The starting design was a nanobody that sat against a helical stretch of an EthD domain-containing protein from Burkholderiales, holding it with CDR1 and CDR3.

The target had this sequence: MFKIIYCIRKKAGLTREQFLSHWLGVHGPIVVENQAVLRIARYVQTAPLEHDFSARVERRGVLDPAYDGVAELYWADETDFRHAFADGEALRIQKILADDERNFVDHAGSARWISREIVAVPCAPTR

The nanobody began as: QVQLVESGGGLVQPGRSLRLSCAASGYLFKYLVMAWYRQAPGKQRELVASILASGTAKYADSVKGRFTISRDNGKNTVYLQMNSLKPEDTAVYYCNVYPYGYWGQGTQVTVSS

This is the structural model for those sequences.
Amino acid sequence: MFKIIYCIRKKAGLTREQFLSHWLGVHGPIVVENQAVLRIARYVQTAPLEHDFSARVERRGVLDPAYDGVAELYWADETDFRHAFADGEALRIQKILADDERNFVDHAGSARWISREIVAVPCAPTR
Amino acid sequence: QVQLVESGGGLVQPGRSLRLSCAASGYLFKYLVMAWYRQAPGKQRELVASILASGTAKYADSVKGRFTISRDNGKNTVYLQMNSLKPEDTAVYYCNVYPYGYWGQGTQVTVSS
Repeated sequence: MFKIIYCIRKKAGLTREQFLSHWLGVHGPIVVENQAVLRIARYVQTAPLEHDFSARVERRGVLDPAYDGVAELYWADETDFRHAFADGEALRIQKILADDERNFVDHAGSARWISREIVAVPCAPTR
Repeated sequence: QVQLVESGGGLVQPGRSLRLSCAASGYLFKYLVMAWYRQAPGKQRELVASILASGTAKYADSVKGRFTISRDNGKNTVYLQMNSLKPEDTAVYYCNVYPYGYWGQGTQVTVSS
């Protein structure tokens, strides 16, 4: 699969609660509602968990500040990926998404890139 | 993954009320848009009501004024209060994280004249 990883820092002045409410309750729904136009095969939103092991896990030189979320967008192939970045309606939807990001994303503190996965340990088969 | 379990369905006479519950798993519940859908035999699944994280609700025209969606973020639960039930409300009711693809198994509501 063809993939974009998006490591997101929240916009300055937002609480974690405000960031998550907008990202999961407003922005995510726009992506899902337009999945067919964008030809997205899989969309994953990963939020940091408050956990008593967090300090233990983070000990290996965590960024300061850490990212507030990770989005992963998948396309079945490069053709579908290129369509999302070339088709007029797909570009219109991408502009809507980019404009919405100004409400909750610190773009200067965030990073995104094109990637492919290597599955080193596959999921166990469903019985 | 989010797991959703609906309950509170049953057989009732027209004009009566039922309250559906949807128990959700996961700590992110309070940030999500929640919805109730229904599917009558031979028909497509249709949106009945949705509720934002803020508590703002929207309703299908066919249920406005009769149904009320609400949420309790402390209990990870969404409710559908169904008043003045009609035979046309007979369906399997599904809880959903709107517009994501997470569905419960549904709860049957039957309104028989």

Numbering ran sequentially along each chain, without an antibody scheme. In the binder's CDR1, Tyr31 and Lys30 met target Glu17, Leu28 lay against target Leu24, and Tyr27 reached a neighbouring loop. In CDR3, Tyr98, Pro99 and Tyr100 covered the helical surface from target Gly28 to Glu33, with Tyr100 extending to Gln45 on a strand.

Nothing here was measured: the structures were predicted, and each effect came from comparing modelled interfaces. Every candidate was built from, and compared with, the best design so far, called the parent. Mutations always refer to the binder.

We began with p.Tyr31Gly/p.Tyr100Met. Tyr31 had hydrogen-bonded to target Glu17 and rested against Leu20, Ser21 and Leu24, while Tyr100 had covered target Gly28, Pro29 and Val32 and hydrogen-bonded to Gln45. Upon these mutations, the complex was predicted to form far less readily. No reliable pose emerged, probably because both loops lost an aromatic ring at once.

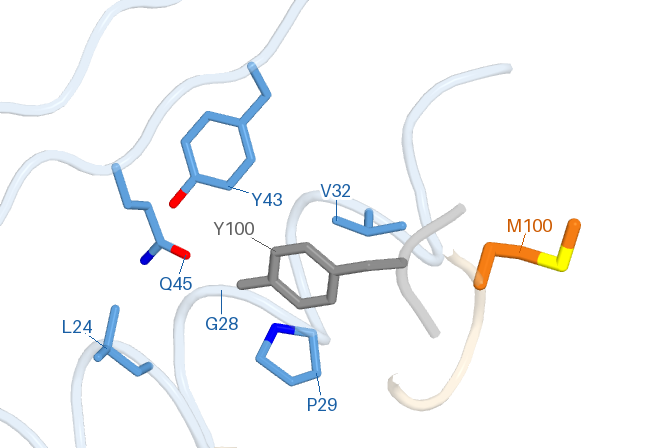
Here p.Tyr100Met is overlaid on the parent's pose near target Pro29, Val32 and Gln45, with the old side chain gray, the new one orange and target residues blue. Only one of the repeated predictions is pictured each time, with dashes for its possible hydrogen bonds; some don't hold up in repeat predictions, and the text doesn't count them.

Next came p.Tyr27Val/p.Tyr100Leu. Besides changing Tyr100, it replaced a tyrosine that touched target Leu49 and hydrogen-bonded to the backbone of Ala47 and Pro48. With both in place, the binder appeared in the model to underperform the parent. Its position was uncertain, but neither aliphatic side chain could have supplied a tyrosine's hydrogen bonds.

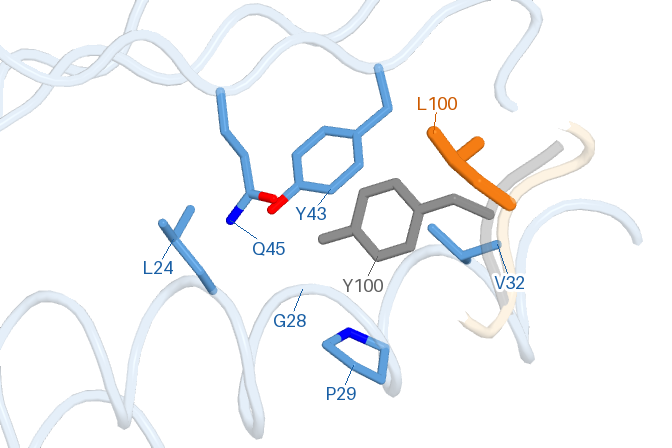
The p.Tyr100Leu mutation is laid onto the parent's pose beside target Pro29, Val32 and Gln45.

The single mutation p.Tyr31Pro changed the residue spanning target Glu17 to Leu24. For this variant, the predicted strength of binding shrank sharply, and the model could not place the binder with confidence. Proline likely left that surface uncovered and may have distorted CDR1.

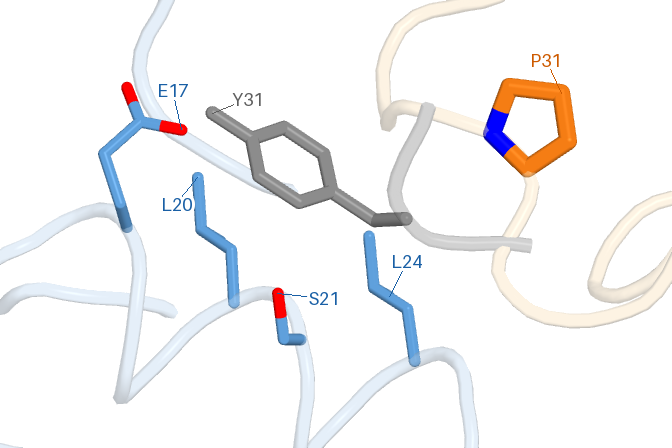
This view overlays p.Tyr31Pro on the parent's pose, facing target Glu17, Leu20, Ser21 and Leu24.

One position along, p.Leu32Phe replaced a CDR1 leucine that only grazed target Leu24. Predicted affinity relative to the parent rose. Phe32 now rested properly against Leu24, suggesting that the larger ring filled a hydrophobic gap. This candidate became the parent.

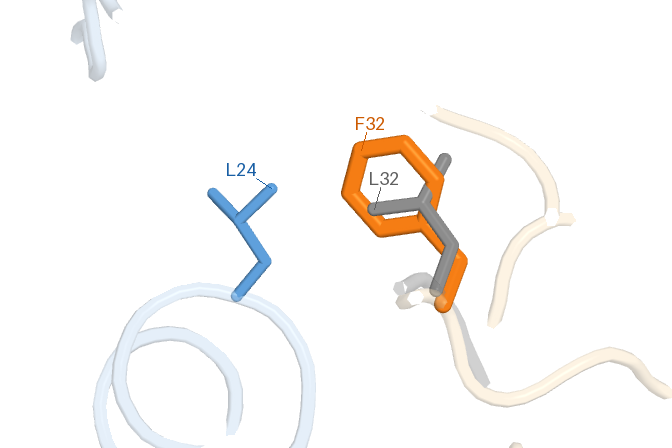
The p.Leu32Phe mutation is shown next to target Leu24.

In CDR3, p.Pro99Arg changed a proline nestled against target Pro29, Val32 and Glu33. Upon this mutation, the modelled complex formed much less readily, with no dependable pose. Arginine might have paired with Glu33, but was probably too long and polar for this close fit.

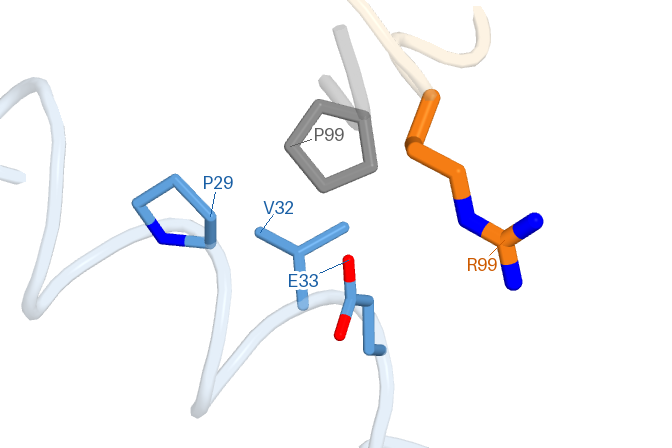
Target Pro29, Val32 and Glu33 are drawn around p.Pro99Arg.

The same proline was then changed by p.Pro99Trp. With tryptophan in place, the binder was predicted to fall far short of the parent, again without a settled position. Since a charged and an aromatic replacement fared alike, size seemed the shared problem.

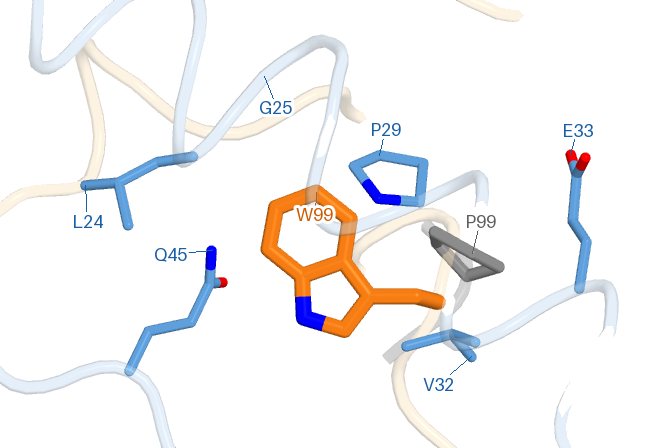
The p.Pro99Trp mutation appears with target Pro29, Val32 and Glu33.

Back in CDR1, p.Tyr31Trp enlarged the ring that hydrogen-bonded to target Glu17. The computed strength of binding shrank. Trp31 still lay against Glu17, Leu20, Ser21 and Leu24, but the hydrogen bond disappeared, as did binder Lys30's salt bridge to Glu17. The bulkier ring may have disturbed the arrangement around that glutamate.

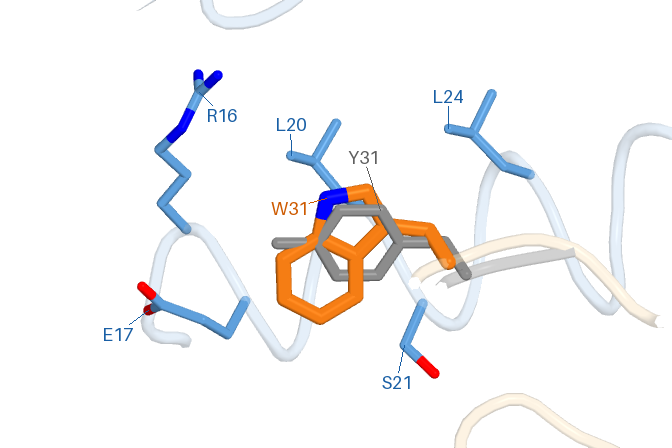
Here p.Tyr31Trp faces target Glu17, Leu20, Ser21 and Leu24.

With p.Tyr31Glu, that same tyrosine gave way to an acid. Predicted affinity fell steeply, and no trustworthy pose was found. A carboxylate would presumably repel target Glu17 and cover the two leucines poorly.

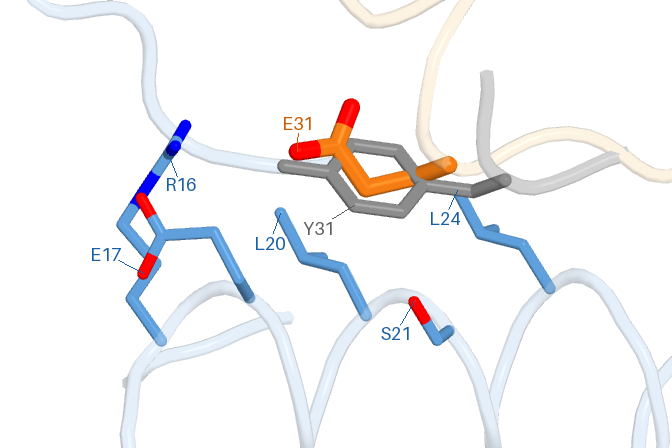
The p.Tyr31Glu mutation is drawn among target Arg16, Glu17, Leu20 and Leu24.

The candidate p.Leu28Val/p.Tyr98Asp/p.Tyr100Leu involved both loops. Leu28 had touched target Leu24, Tyr98 had hydrogen-bonded to Glu33, and Tyr100, in this parent, had hydrogen-bonded to both Gln45 and the Leu24 backbone. Upon these mutations, the complex was expected to form far less readily. The pose was unresolved and the blame could not be divided, though an aspartate near Glu33 and the missing tyrosine hydroxyls were plausible causes.

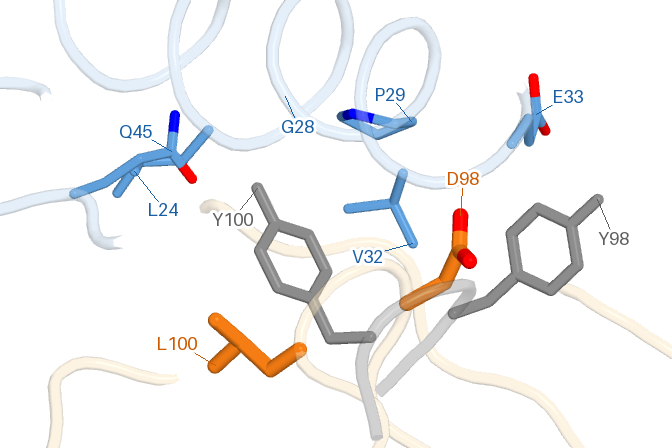
Both p.Tyr100Leu and p.Tyr98Asp are overlaid on the parent's pose near target Pro29, Glu33 and Gln45.

Then came p.Leu28Pro/p.Tyr31Asp/p.Val33Glu, changing the leucine on target Leu24, the tyrosine at Glu17, and a valine that brushed Gly25. With these in place, the modelled binder badly underperformed the parent and had no convincing position. Acids probably suited this partly hydrophobic, partly acidic surface poorly, and proline may have bent the loop.

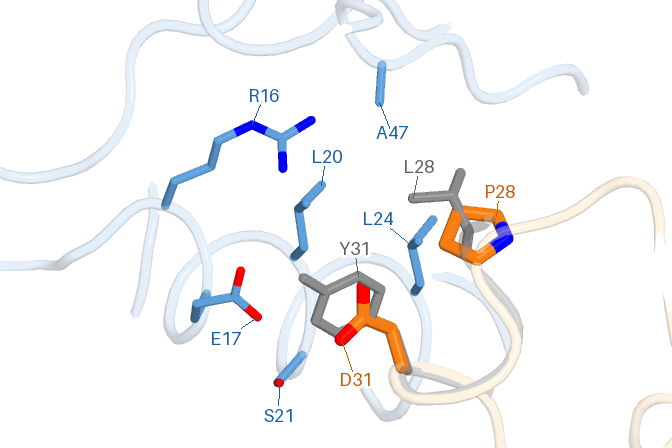
The parent's pose carries p.Tyr31Asp and p.Leu28Pro beside target Glu17, Leu20 and Leu24.

In p.Tyr27Met/p.Leu28Asn/p.Tyr31Arg, the outgoing residues had touched target Leu49, Leu24 and the Glu17 to Leu24 stretch, respectively. The predicted strength of binding shrank greatly, and the placement was unreliable. Any attraction between Arg31 and Glu17 apparently could not make up for the lost rings and hydrophobic contact.

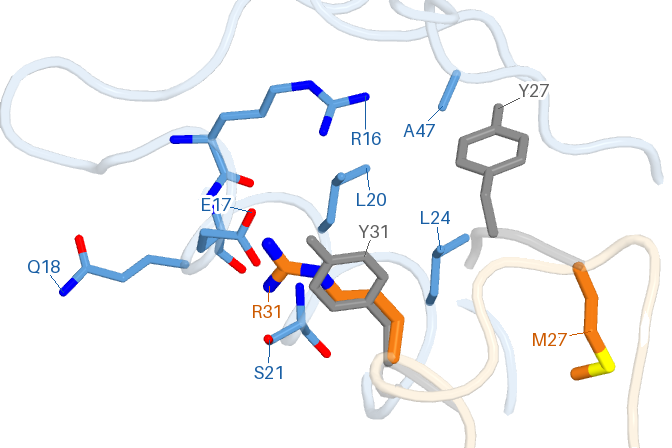
Here p.Tyr31Arg and p.Tyr27Met are laid onto the parent's pose near target Glu17, Leu24 and Ala47.

The pair p.Leu28Phe/p.Tyr31Phe replaced the leucine on target Leu24 and removed the hydroxyl that bonded to Glu17. Computed affinity rose relative to the parent. Phe31 lost the hydrogen bond but kept the tyrosine's other contacts, while Phe28 reached beyond Leu24 to Leu20, Ala47 and Leu49. Bridging helix and loop may have helped, although neither mutation was tested alone. Both were carried forward.

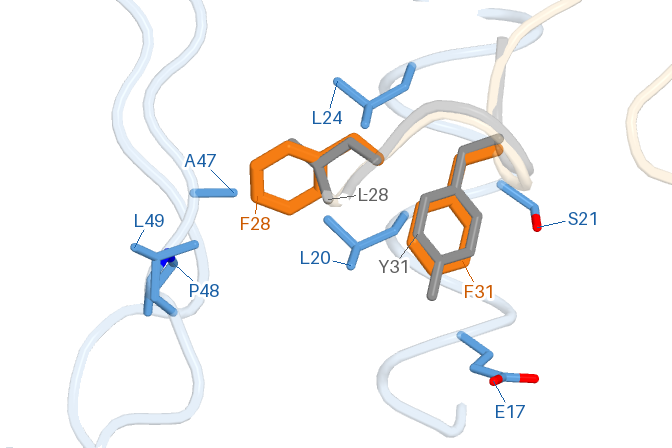
Both p.Tyr31Phe and p.Leu28Phe are shown with target Glu17, Leu24, Ala47 and Leu49.

Next, p.Phe31Tyr/p.Met34Ile returned the hydroxyl to the ring lying on target Glu17 to Leu24, and changed a methionine with no steady target contact. Upon these mutations, the complex was predicted to form about as readily. Tyr31 regained its hydrogen bond to Glu17, and Ile34 stayed out of the interface. The ring thus seemed to matter more than its hydroxyl, and the parent was kept.

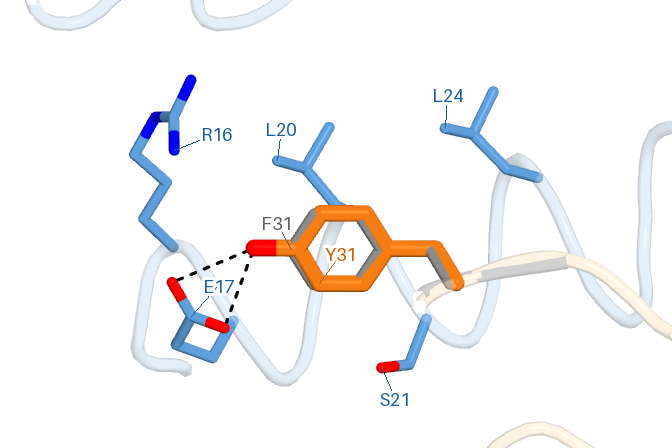
The p.Phe31Tyr mutation faces target Glu17, Leu20, Ser21 and Leu24.

The candidate p.Phe31Tyr/p.Val33Ala/p.Pro99Ala combined that same tyrosine with changes to the valine on target Gly25 and the proline against Pro29, Val32 and Glu33. With these in place, the binder was predicted to outbind the parent. Both alanines kept their predecessors' contacts, and Tyr31 bonded to Glu17 and added a backbone-to-backbone hydrogen bond with Gly25. Binder Tyr98 settled against Pro29 and Glu33, though Phe28 let go of Leu20. Smaller side chains may have let the loops sit closer, but no single mutation could claim the gain. This became the parent.

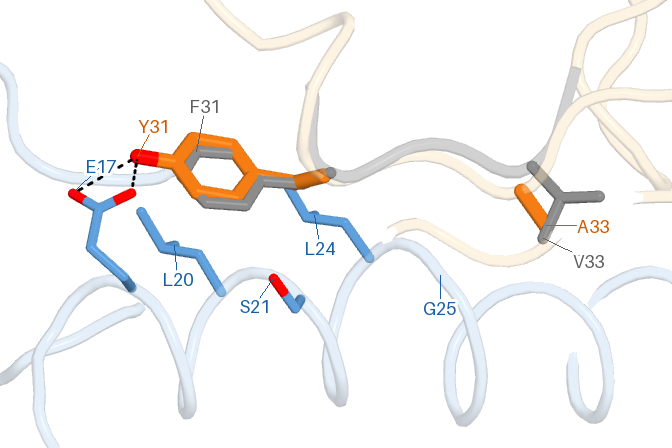
Here p.Phe31Tyr and p.Val33Ala appear beside target Glu17, Leu24 and Gly25.

We then examined p.Phe28Tyr/p.Tyr31His/p.Leu52Tyr. Phe28 had lain against target Leu24, Ala47 and Leu49, Tyr31 had spanned Glu17 to Gly25, and Leu52 in CDR2 had just skimmed Gly25. The expected strength of binding shrank markedly, leaving no credible pose. Added polarity in CDR1 or crowding from CDR2 could each have been responsible.

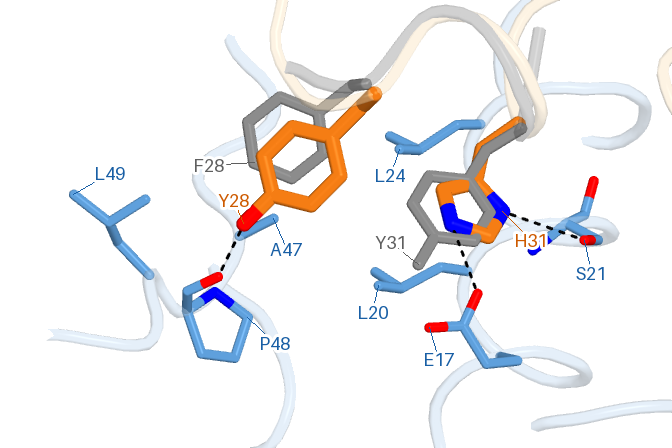
Both p.Tyr31His and p.Phe28Tyr are drawn near target Glu17, Leu24, Ala47 and Leu49.

With p.Phe28Leu/p.Phe32Met/p.Ala33Val, the changes fell on both phenylalanines around target Leu24 and the alanine on Gly25. Predicted affinity fell far below the parent's. Leu28 kept Leu24 but missed Ala47 and Leu49, Met32 hardly reached Leu24, and Val33 stayed on Gly25. Binder Tyr98 also lost its close fit against Pro29 and Glu33. Thinner hydrophobic cover and a bulkier position 33 may both have contributed.

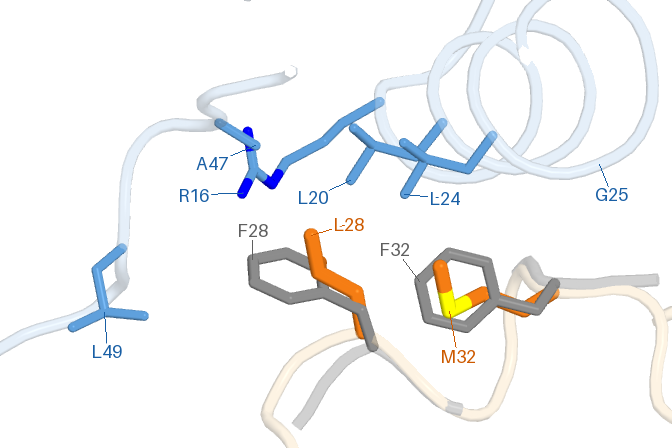
The mutations p.Phe28Leu and p.Phe32Met are shown with target Leu24, Ala47 and Leu49.

In CDR2, p.Leu52Tyr/p.Ala53Lys changed residues that only lightly met target Gly25 and Ser21, respectively. Upon these mutations, the modelled complex formed far less readily, and its geometry was uncertain. Such faint contacts did not explain the loss, though there may have been no room for larger side chains.

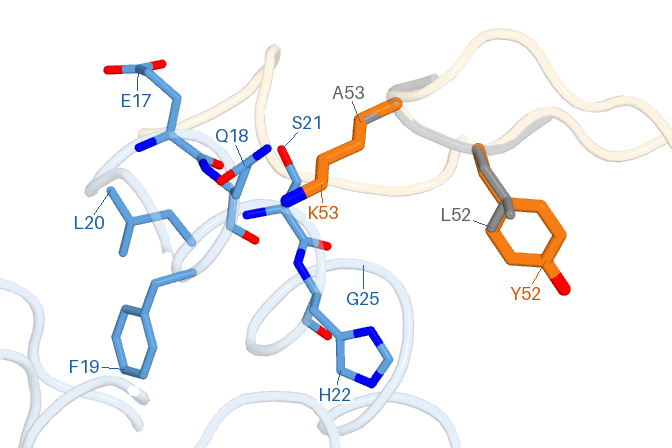
Here p.Leu52Tyr and p.Ala53Lys are overlaid on the parent's pose near target Ser21 and Gly25.

The single mutation p.Phe28Gln replaced the ring between target Leu24, Ala47 and Leu49. With glutamine in place, the binder was predicted to underperform the parent by a wide margin. Gln28 merely brushed Leu49, while binder Tyr27 lost its hold on Leu49 and Ala33 on Gly25. The phenyl ring therefore seemed to brace CDR1 as well as fill a hydrophobic patch.

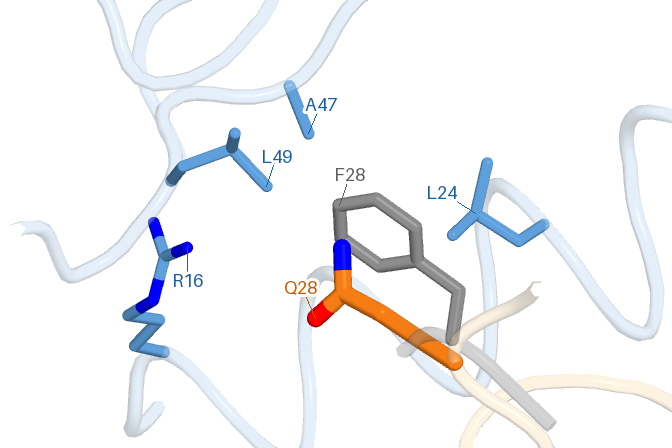
The p.Phe28Gln mutation appears with target Leu24, Ala47 and Leu49.

The best design overall differed from the start by p.Leu28Phe/p.Leu32Phe/p.Val33Ala/p.Pro99Ala. It was predicted to bind far better than the starting nanobody, although its modelled interface was only moderately confident.

Its sequence was: QVQLVESGGGLVQPGRSLRLSCAASGYFFKYFAMAWYRQAPGKQRELVASILASGTAKYADSVKGRFTISRDNGKNTVYLQMNSLKPEDTAVYYCNVYAYGYWGQGTQVTVSS

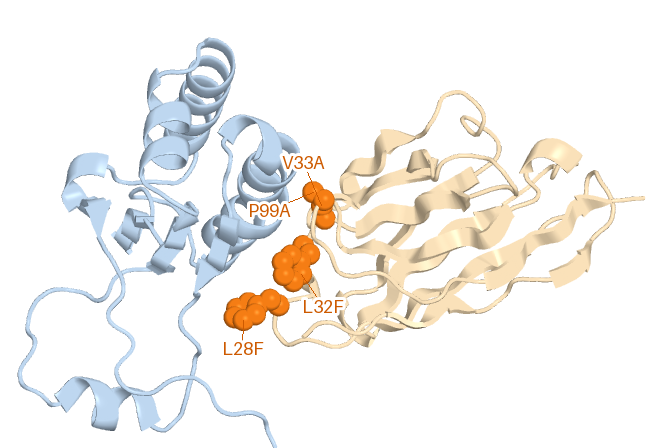
The whole final complex shows the target in pale blue, the binder in pale orange and the side chains that differ from the start as orange spheres.

Taken together, the predictions favored aromatic rings around target Leu24: phenylalanine at binder position 28, reaching Ala47 and Leu49, phenylalanine at 32, and tyrosine or phenylalanine at 31. They favored small residues at 33 and 99, where the binder lay close to the helical surface, although those alanines arrived together. The best design also kept Lys30 paired with target Glu17, Tyr27 on Leu49, Tyr98 bonded to Glu33, and Tyr100 bonded to Gln45 and the Leu24 backbone; none of these was tested alone. What the predictions disfavored was bulk at binder position 99, proline, an acid or tryptophan at 31, a polar side chain at 28 and, less certainly, larger residues at 52 and 53.